Student: The target is a RiboL-PSP-HEPN domain-containing protein from Pseudomonadota: MATRKLRPIKKKKPYTDASDEEKVARNWTKTLGLFERGEYSASTLRAAITLELMVNFAIREELVVEKGLPLEFVDKLLKDANGITRKYQGIFLPIMLEYEEHDELKTLWNSHIKKVNERRNRIAHGGEFDNKKAVKELLQMAHHVLERIVVIFGSTQTFRAPG

The starting design is a 65-residue minibinder: MSEEEEIFNFEVGKILKRVVKAWENKDVKGLREIFSSSEDPEVPERFKGLADDLIEALKESEKKR

Co-folded model of the target and the binder:
Amino acid sequence: MATRKLRPIKKKKPYTDASDEEKVARNWTKTLGLFERGEYSASTLRAAITLELMVNFAIREELVVEKGLPLEFVDKLLKDANGITRKYQGIFLPIMLEYEEHDELKTLWNSHIKKVNERRNRIAHGGEFDNKKAVKELLQMAHHVLERIVVIFGSTQTFRAPG
Amino acid sequence: MSEEEEIFNFEVGKILKRVVKAWENKDVKGLREIFSSSEDPEVPERFKGLADDLIEALKESEKKR
């Protein structure tokens, strides 16, 4: 399994256990809506949440679906790895080492994800006020990450581009 | 804060790769060895408990065979 392009068609989870893909889609739609309404700081925070949820999706697809680890173990692992830095660098990159896509995913951390996360942290600590141009660039970075992970994991989900 | 997270990420990443490999090979002894070394006080106690869950799940899987 040198690539992650295809996976089985997923059935929708029960109403009490929304799928990771559904959570990502809802949060990305909210992110774009906040941006369109001029709520730039809120949009940035929501984009960062969306990326973390997408990383949760990718980790579960690899560890639970592909590798067959118990769901309860993976859920505890994700709970212990609080925040996107721990999840991406501490879990995701290591488990993807066997795949051709690892180097691209490592580059995505430095070129895109880290920048979104750093901006979220500045806003969360009461620091940075954001403007339309800066936030649109961050949303374009987040959007690119979503599209790359979708392709790598063979999801059929699509994400509207910001603006 | 980021330095402590870097240490956490390196240690977890090493352990996790070994855990996945041992799980794929149904290697109960390997799983025990990864987590039976309690000499490192920097390894979070929660991670050690996760290993016990894996070992138990693997034992249950082999009993059904």
């Amino acid at each position: 399994m040198a690539t992650r392009k295809l996976r089985p068609i997923k059935k929708k989870k029960p109403y009490t256990d929304a799928s990771d893909e559904e959570k990502v889609a809802r949060n990305w739609t909210k992110t774009l809506g906040l941006f369109e309404r001029g709520e730039y700081s809120a949009s940035t925070l929501r984009a960062a949440i969306t990326l973390e949820l997408m990383v949760n999706f990718a980790i579960r697809e690899e560890l639970v679906v592909e590798k067959g680890l118990p769901l309860e173990f993976v859920d505890k692992l994700l709970k212990d790895a609080n925040g996107i830095t721990r999840k991406y660098q501490g879990i995701f990159l290591p488990i993807m080492l066997e795949y051709e896509e690892h180097d691209e995913l490592k580059t995505l951390w430095n070129s895109h994800i880290k920048k979104v996360n750093e901006r979220r942290n500045r806003i969360a600590h009461g620091g940075e006020f954001d403007n339309k141009k800066a936030v649109k660039e961050l949303l374009q970075m987040a959007h690119h990450v979503l599209e790359r992970i979708v392709v790598i994991f063979g999801s059929t989900q699509t994400f509207r581009a910001p603006g | 804060m980021s330095e402590e997270e870097e240490i956490f990420n390196f240690e977890v990443g090493k352990i996790l790769k070994r855990v996945v490999k041992a799980w794929e090979n149904k290697d109960v002894k390997g799983l025990r060895e990864i987590f039976s070394s309690s000499e490192d006080p920097e390894v979070p106690e929660r991670f050690k408990g996760l290993a016990d869950d894996l070992i138990e799940a693997l034992k249950e899987s082999e009993k059904k065979r």

Where do they meet?

Tutor: The binder's first and third helices lie against a mostly helical target surface. Its hydrophobic residues include Phe73, Leu77, Ile91 and Ile95, with charged Lys67, Lys76, Asp80 and Arg86 nearby. All structures and outcomes here are computed predictions for the interface, not measurements.

Student: What does the binder substitution Phe47Met do?

Tutor: It ranks about the same, so the starting design stays. Phe47, in the third helix, only grazes target Leu77, and methionine makes no lasting contact.

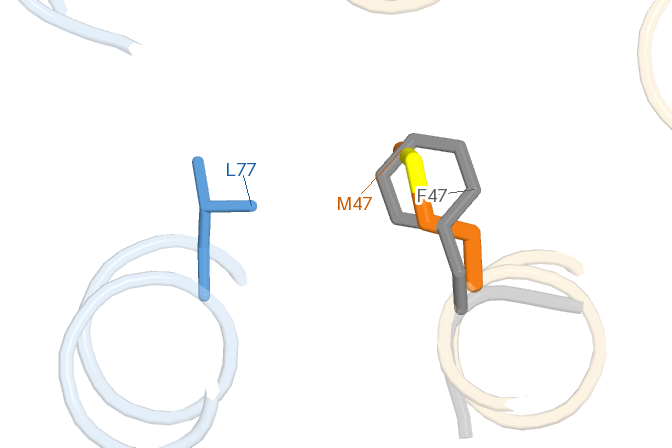
Phe47Met near target Leu77, with the old side chain gray, the new one orange and target residues blue. Here and below, any dashes link polar atoms that lie close in one sampled model; only those that persist from model to model count as bonds in the text.

Student: And Leu16Pro with Phe47Arg?

Tutor: The pair is computed to be unfavorable, and no reliable pose emerges. Leu16, in the first helix, had rested against target Leu77, Ile91 and Ile95. Proline could distort that helix, while arginine brings charge near Leu77; either might be responsible.

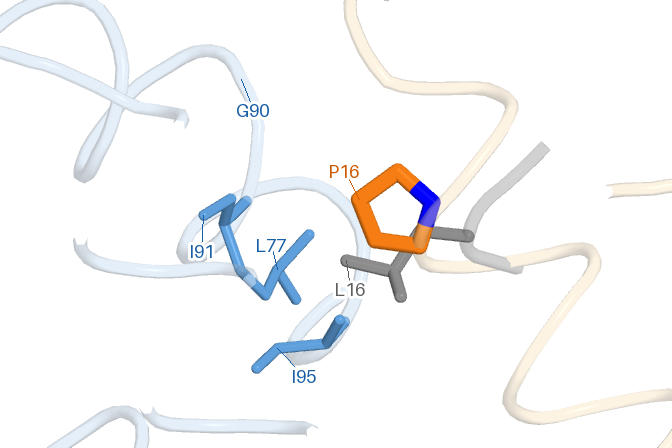
Leu16Pro with target Leu77, Gly90, Ile91 and Ile95.

Student: What about Ile34Thr and Glu45Asp?

Tutor: Computed binding hardly moves, and neither is kept. These positions, in the second and third helices, make no consistent target contact before or after.

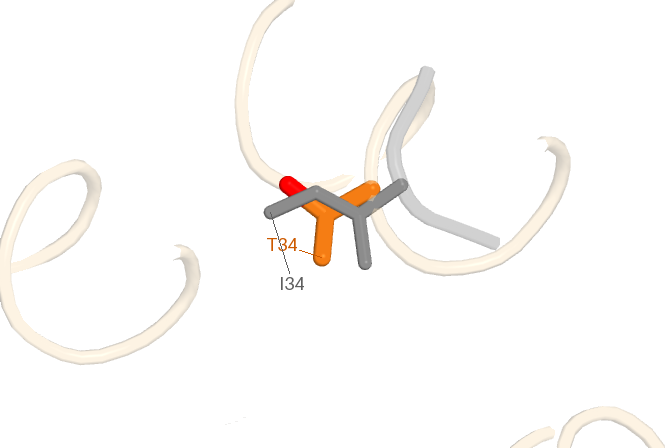
Ile34Thr, with no target residue close enough to draw.

Student: How does Glu5Met fare?

Tutor: Predicted affinity is essentially unchanged, so Glu5 stays. Early in the first helix, it brushes target Thr85 and Arg86; methionine brushes only Arg86. Binder Leu16 gains contact with target Phe73, without evident benefit.

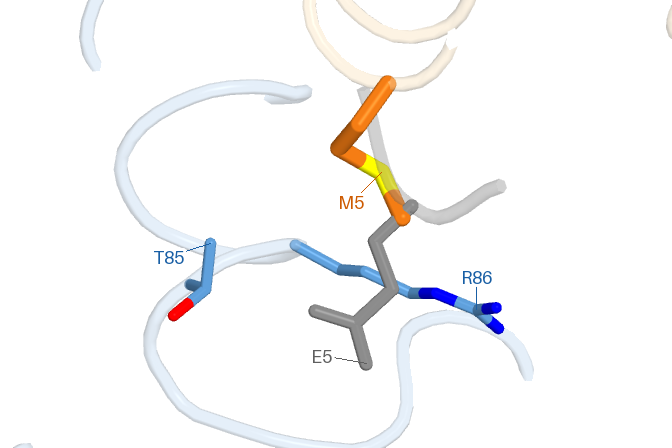
Glu5Met beside target Thr85 and Arg86.

Student: What happens with Val20Glu and Trp23Ala?

Tutor: Computed binding goes down sharply, with no dependable pose. In the first helix, Val20 had leaned on target Lys67, and Trp23 had covered the target's Gly68, Leu69 and Pro70 loop. Losing the broad ring or adding charge could each explain it.

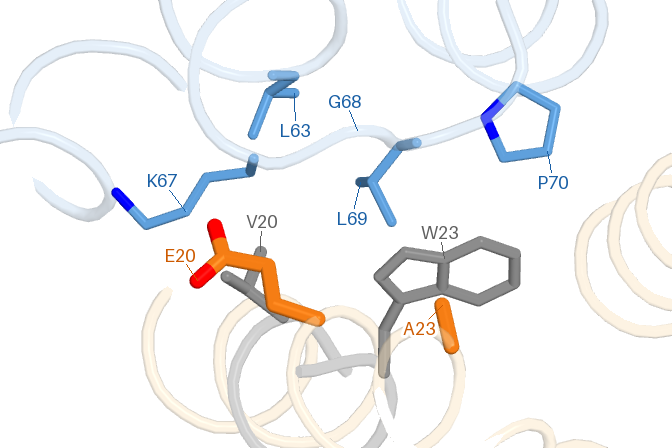
Trp23Ala and Val20Glu with target Leu63, Lys67, Gly68, Leu69 and Pro70.

Student: And Ala57Asp?

Tutor: The calculation is indifferent, and Ala57 remains. It sits against target Pro70, which aspartate only skims, suggesting that this third-helix contact contributes little.

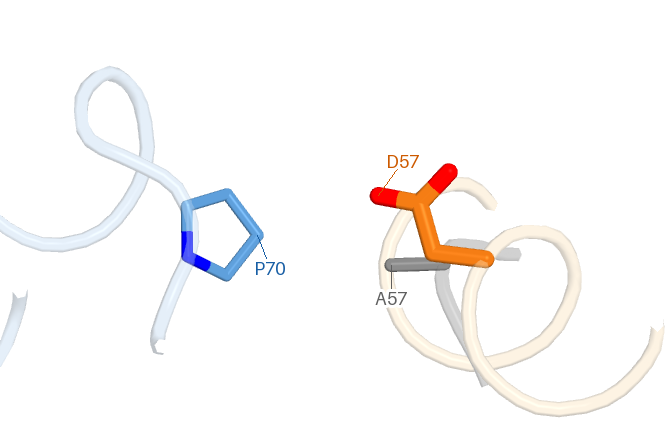
Ala57Asp near target Pro70, with the old binder laid onto the new pose.

Student: How about Trp23His with Leu54Ile?

Tutor: This candidate ranks worse, and its placement is uncertain. Binder Trp23 and Leu54 had both met target Pro70, with Leu54 also reaching Phe73. A smaller, more polar ring and a differently branched chain may fit poorly, but their effects cannot be separated.

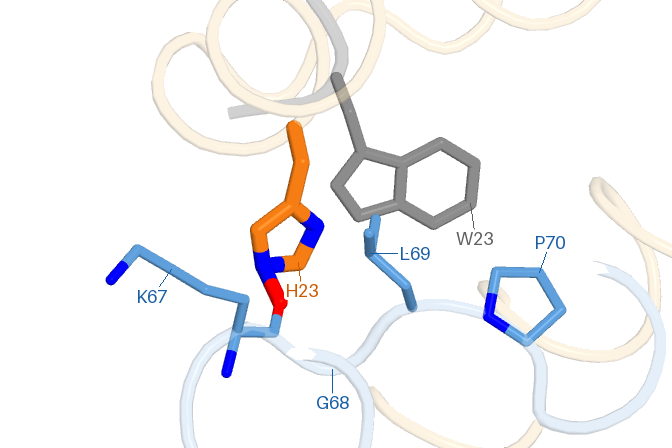
Trp23His with target Lys67, Gly68, Leu69 and Pro70.

Student: What do Glu24Gln and Arg46Phe do?

Tutor: Predicted affinity is higher, making this the best design so far. Glu24 had formed a salt bridge with target Lys67; glutamine hydrogen-bonds to its backbone instead. Arg46, in the third helix, had paired with target Asp80, whereas phenylalanine lies against Leu77, Asp80 and Ala81. Added nonpolar packing may outweigh the lost salt bridges, though neither substitution is tested alone.

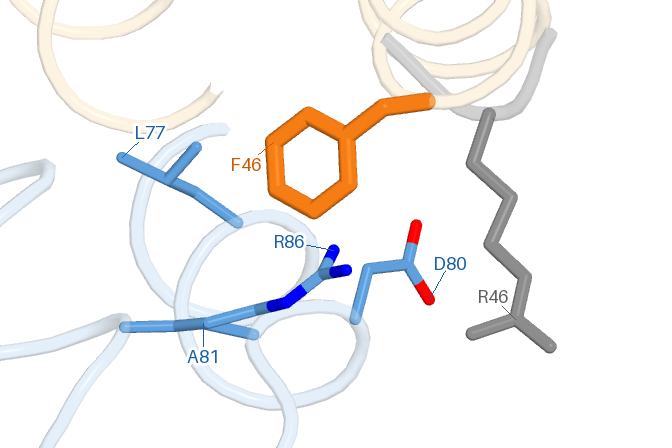
Arg46Phe with target Leu77, Asp80, Ala81 and Arg86, the old binder laid onto the new pose.

Student: Building on that, what about Leu16Val?

Tutor: It is disfavored by the calculation. Leucine here contacts target Phe73, Leu77, Ile91 and Ile95, while valine meets Leu63 and Leu77. Binder Phe8 picks up target Ala81 and binder Val19 picks up Phe73, but these apparently cannot compensate for a shorter side chain in the hydrophobic patch.

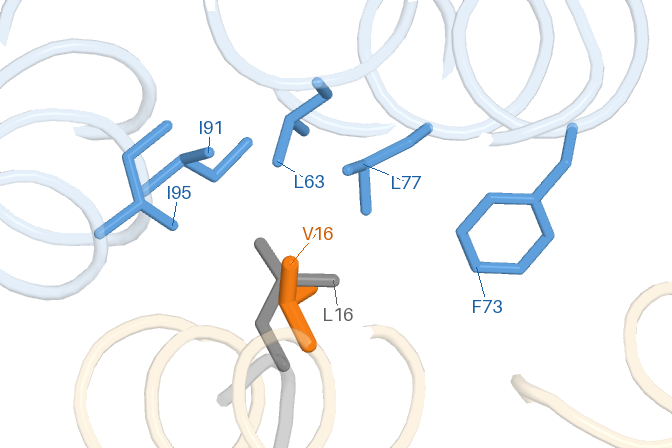
Leu16Val among target Leu63, Phe73, Leu77, Ile91 and Ile95.

Student: And Phe10Glu with Gln24Met?

Tutor: The ranking holds about level, so neither is adopted. Position 10 has no steady target contact either way. Met24 replaces the hydrogen bond to target Lys67 with packing, and binder Met1 and Ala57 gain contacts with target Thr85 and Pro70. That hydrogen bond seems replaceable.

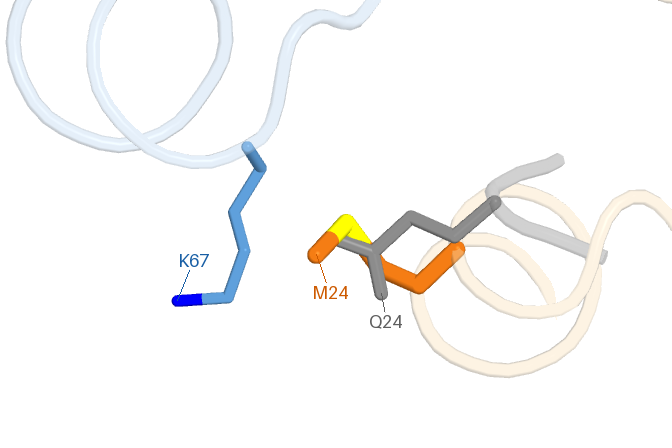
Gln24Met beside target Lys67.

Student: What if Leu16Val comes with Leu50Ile?

Tutor: Computed binding goes down. Val16 again meets target Leu63 and Leu77, losing Phe73, Ile91 and Ile95. In the third helix, Ile50 keeps target Phe73 and Lys76 but loses Leu77, while binder Val19 and Phe47 gain Phe73. Leu16Val is already unfavorable alone, so Leu50Ile's share is unclear.

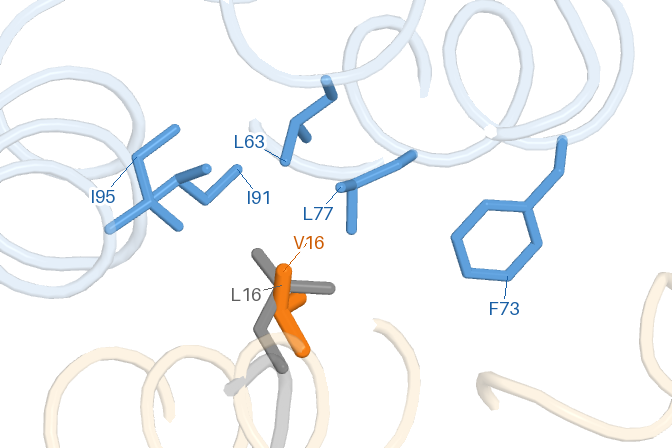
Leu16Val with target Leu63, Phe73, Leu77, Ile91 and Ile95.

Student: How do Leu16Ser, Phe46Tyr and Phe47Leu fare?

Tutor: They rank far worse, without a trustworthy pose. All three original residues had approached target Leu77, though Phe47 only lightly. Small, polar serine plausibly leaves the hydrophobic patch unfilled, but the other substitutions may contribute.

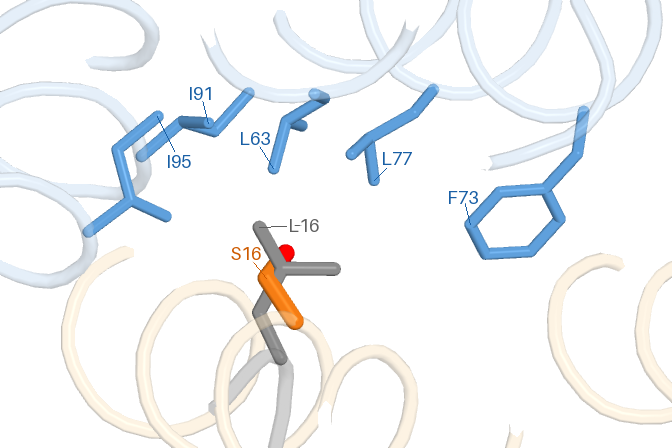
Leu16Ser amid target Leu63, Phe73, Leu77, Ile91 and Ile95.

Student: What about Ile7Lys and Val12Leu in the first helix?

Tutor: The calculation favors them, and both carry forward. Position 7 stays clear of the target. Val12 had scarcely reached target Gly90, whereas the longer leucine settles against it, perhaps using the room glycine leaves. Binder Met1 and Gln24 also gain packing on target Thr85 and Lys67, so the credit is uncertain.

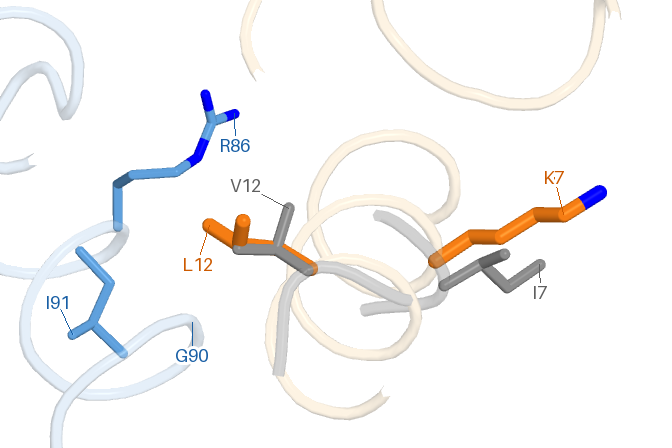
Val12Leu and Ile7Lys, with target Arg86, Gly90 and Ile91.

Student: And Lys17Arg?

Tutor: Computed binding goes up, and Arg17 joins the best design so far. Lysine had rested on target Pro94; arginine keeps that contact and reaches Leu97. The charge is unchanged, so its longer reach and flat end probably explain the gain.

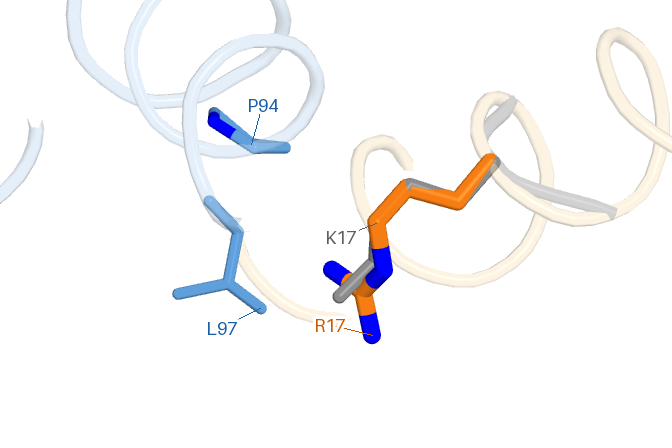
Lys17Arg with target Pro94 and Leu97.

Student: What comes of Gly13Ile, Arg17His and Leu50Met?

Tutor: Predicted affinity is much lower. Binder Gly13 had made a backbone-to-backbone hydrogen bond with target Gly90; isoleucine instead presses on Pro94. His17 loses target Leu97 and hardly reaches Pro94, while Met50 keeps leucine's partners. Binder Asn9 also loses its hydrogen bond to target Arg86 and packing on Gln89. Bulk at position 13 may push the helix away, though it is not tested alone.

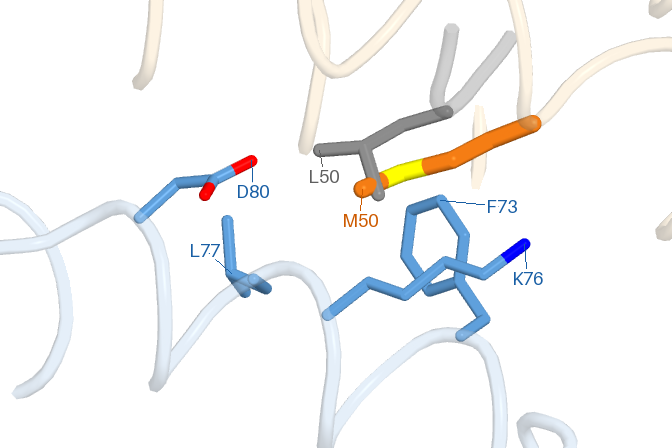
Leu50Met with target Phe73, Lys76, Leu77 and Asp80.

Student: How about Val19Ile, Asn25Asp and Pro44Arg?

Tutor: Together they are computed to be favorable, and all are kept. Ile19, like valine, just grazes target Phe73, and positions 25 and 44 have no regular target contact before or after. The contacts do not explain this gain.

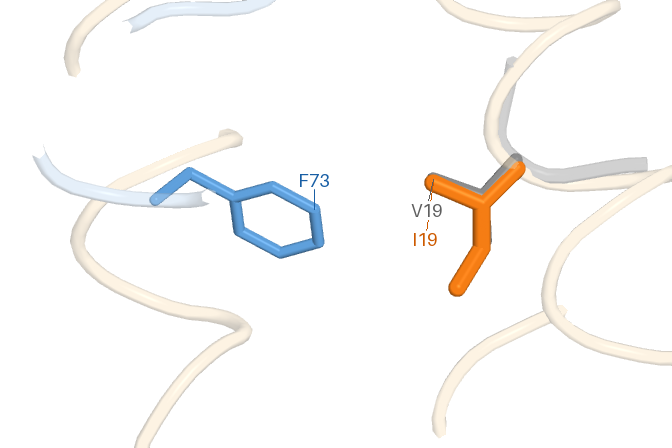
Val19Ile near target Phe73.

Student: What does Ser38Ile do?

Tutor: It ranks better and carries forward. Neither residue at this binder loop position touches the target consistently, so the reason is unclear.

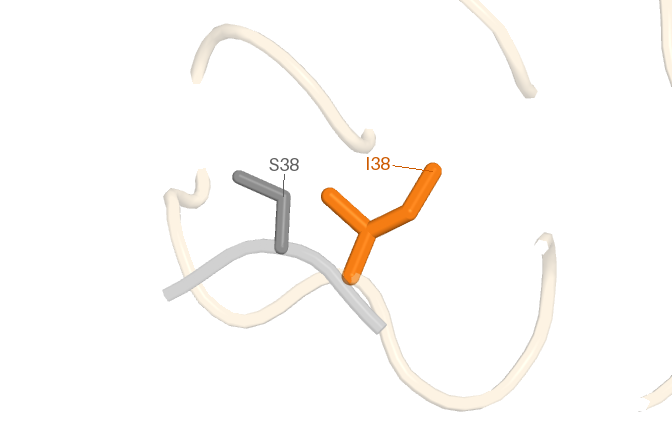
Ser38Ile, with no target residue near enough to show.

Student: And Phe8Ile, Val20Phe and Ala57Ser?

Tutor: That combination is strongly disfavored by the calculation. Ile8 loses most of phenylalanine's contact with target Arg86. Phe20 keeps target Leu69 but trades Lys67 for Leu63 and Ile95, and position 57 still skims Pro70. Binder Glu42 and Asp53 gain salt bridges to target Arg86 and Lys76. However, binder Gly13 loses its hydrogen bond to Gly90, Leu16 loses Ile95, and Trp23 loses Gly68. The larger Phe20 may displace the helix, but no single substitution can be blamed.

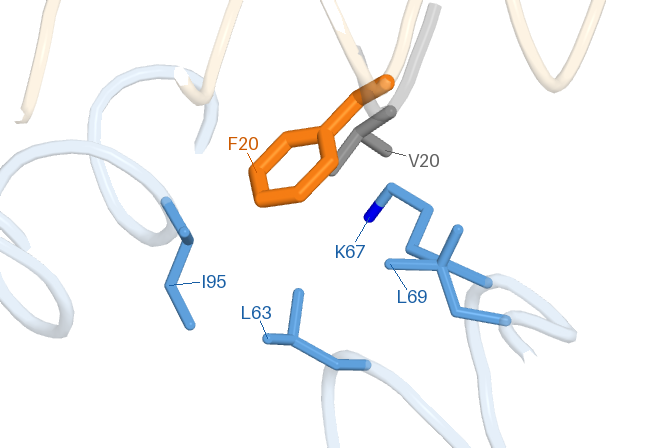
Val20Phe with target Leu63, Lys67, Leu69 and Ile95.

Student: Which design is best overall?

Tutor: The one combining Ile7Lys, Val12Leu, Lys17Arg, Val19Ile, Glu24Gln, Asn25Asp, Ser38Ile, Pro44Arg and Arg46Phe. It ranks far better than the start and has a confidently predicted interface: MSEEEEKFNFELGKILRRIVKAWQDKDVKGLREIFSSIEDPEVREFFKGLADDLIEALKESEKKR

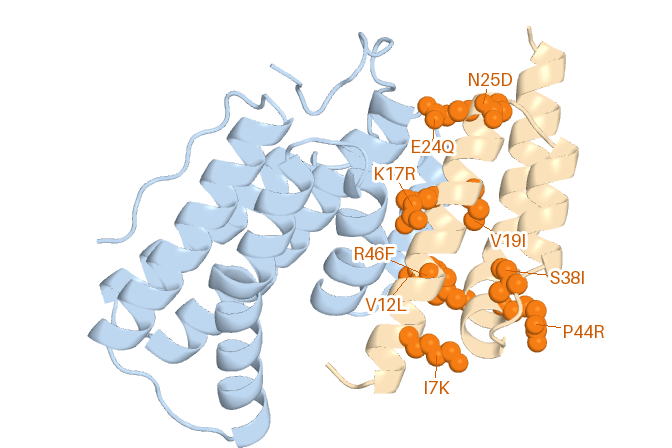
The final complex, with the target pale blue, the binder pale orange and side chains that differ from the start as orange spheres.

Student: So what does this target want from a binder?

Tutor: The predictions favor close nonpolar packing from two helices. The clearest single-substitution evidence supports binder Leu16 against target Leu77, Ile91 and Ile95, and binder Arg17 across target Pro94 and Leu97.

Evidence from combined substitutions supports Phe8 against target Arg86, Leu12 over Gly90, and tiny Gly13, whose backbone bonds to Gly90. Nearby, binder Asn9 hydrogen-bonds to target Arg86. Farther along, compact Val20 and broad Trp23 suit the target stretch from Lys67 to Pro70. From the third helix, hydrophobic Phe46, Leu50 and Leu54 cover the target surface from Pro70 to Ala81.

The calculations argue against shortening Leu16 and, less directly, against shrinking Phe8, Arg17 or Trp23, enlarging Gly13, or putting charge or bulk at position 20. They also caution against trading well-fitted packing for salt bridges, which can be lost in a better-ranked design and gained in a much worse one.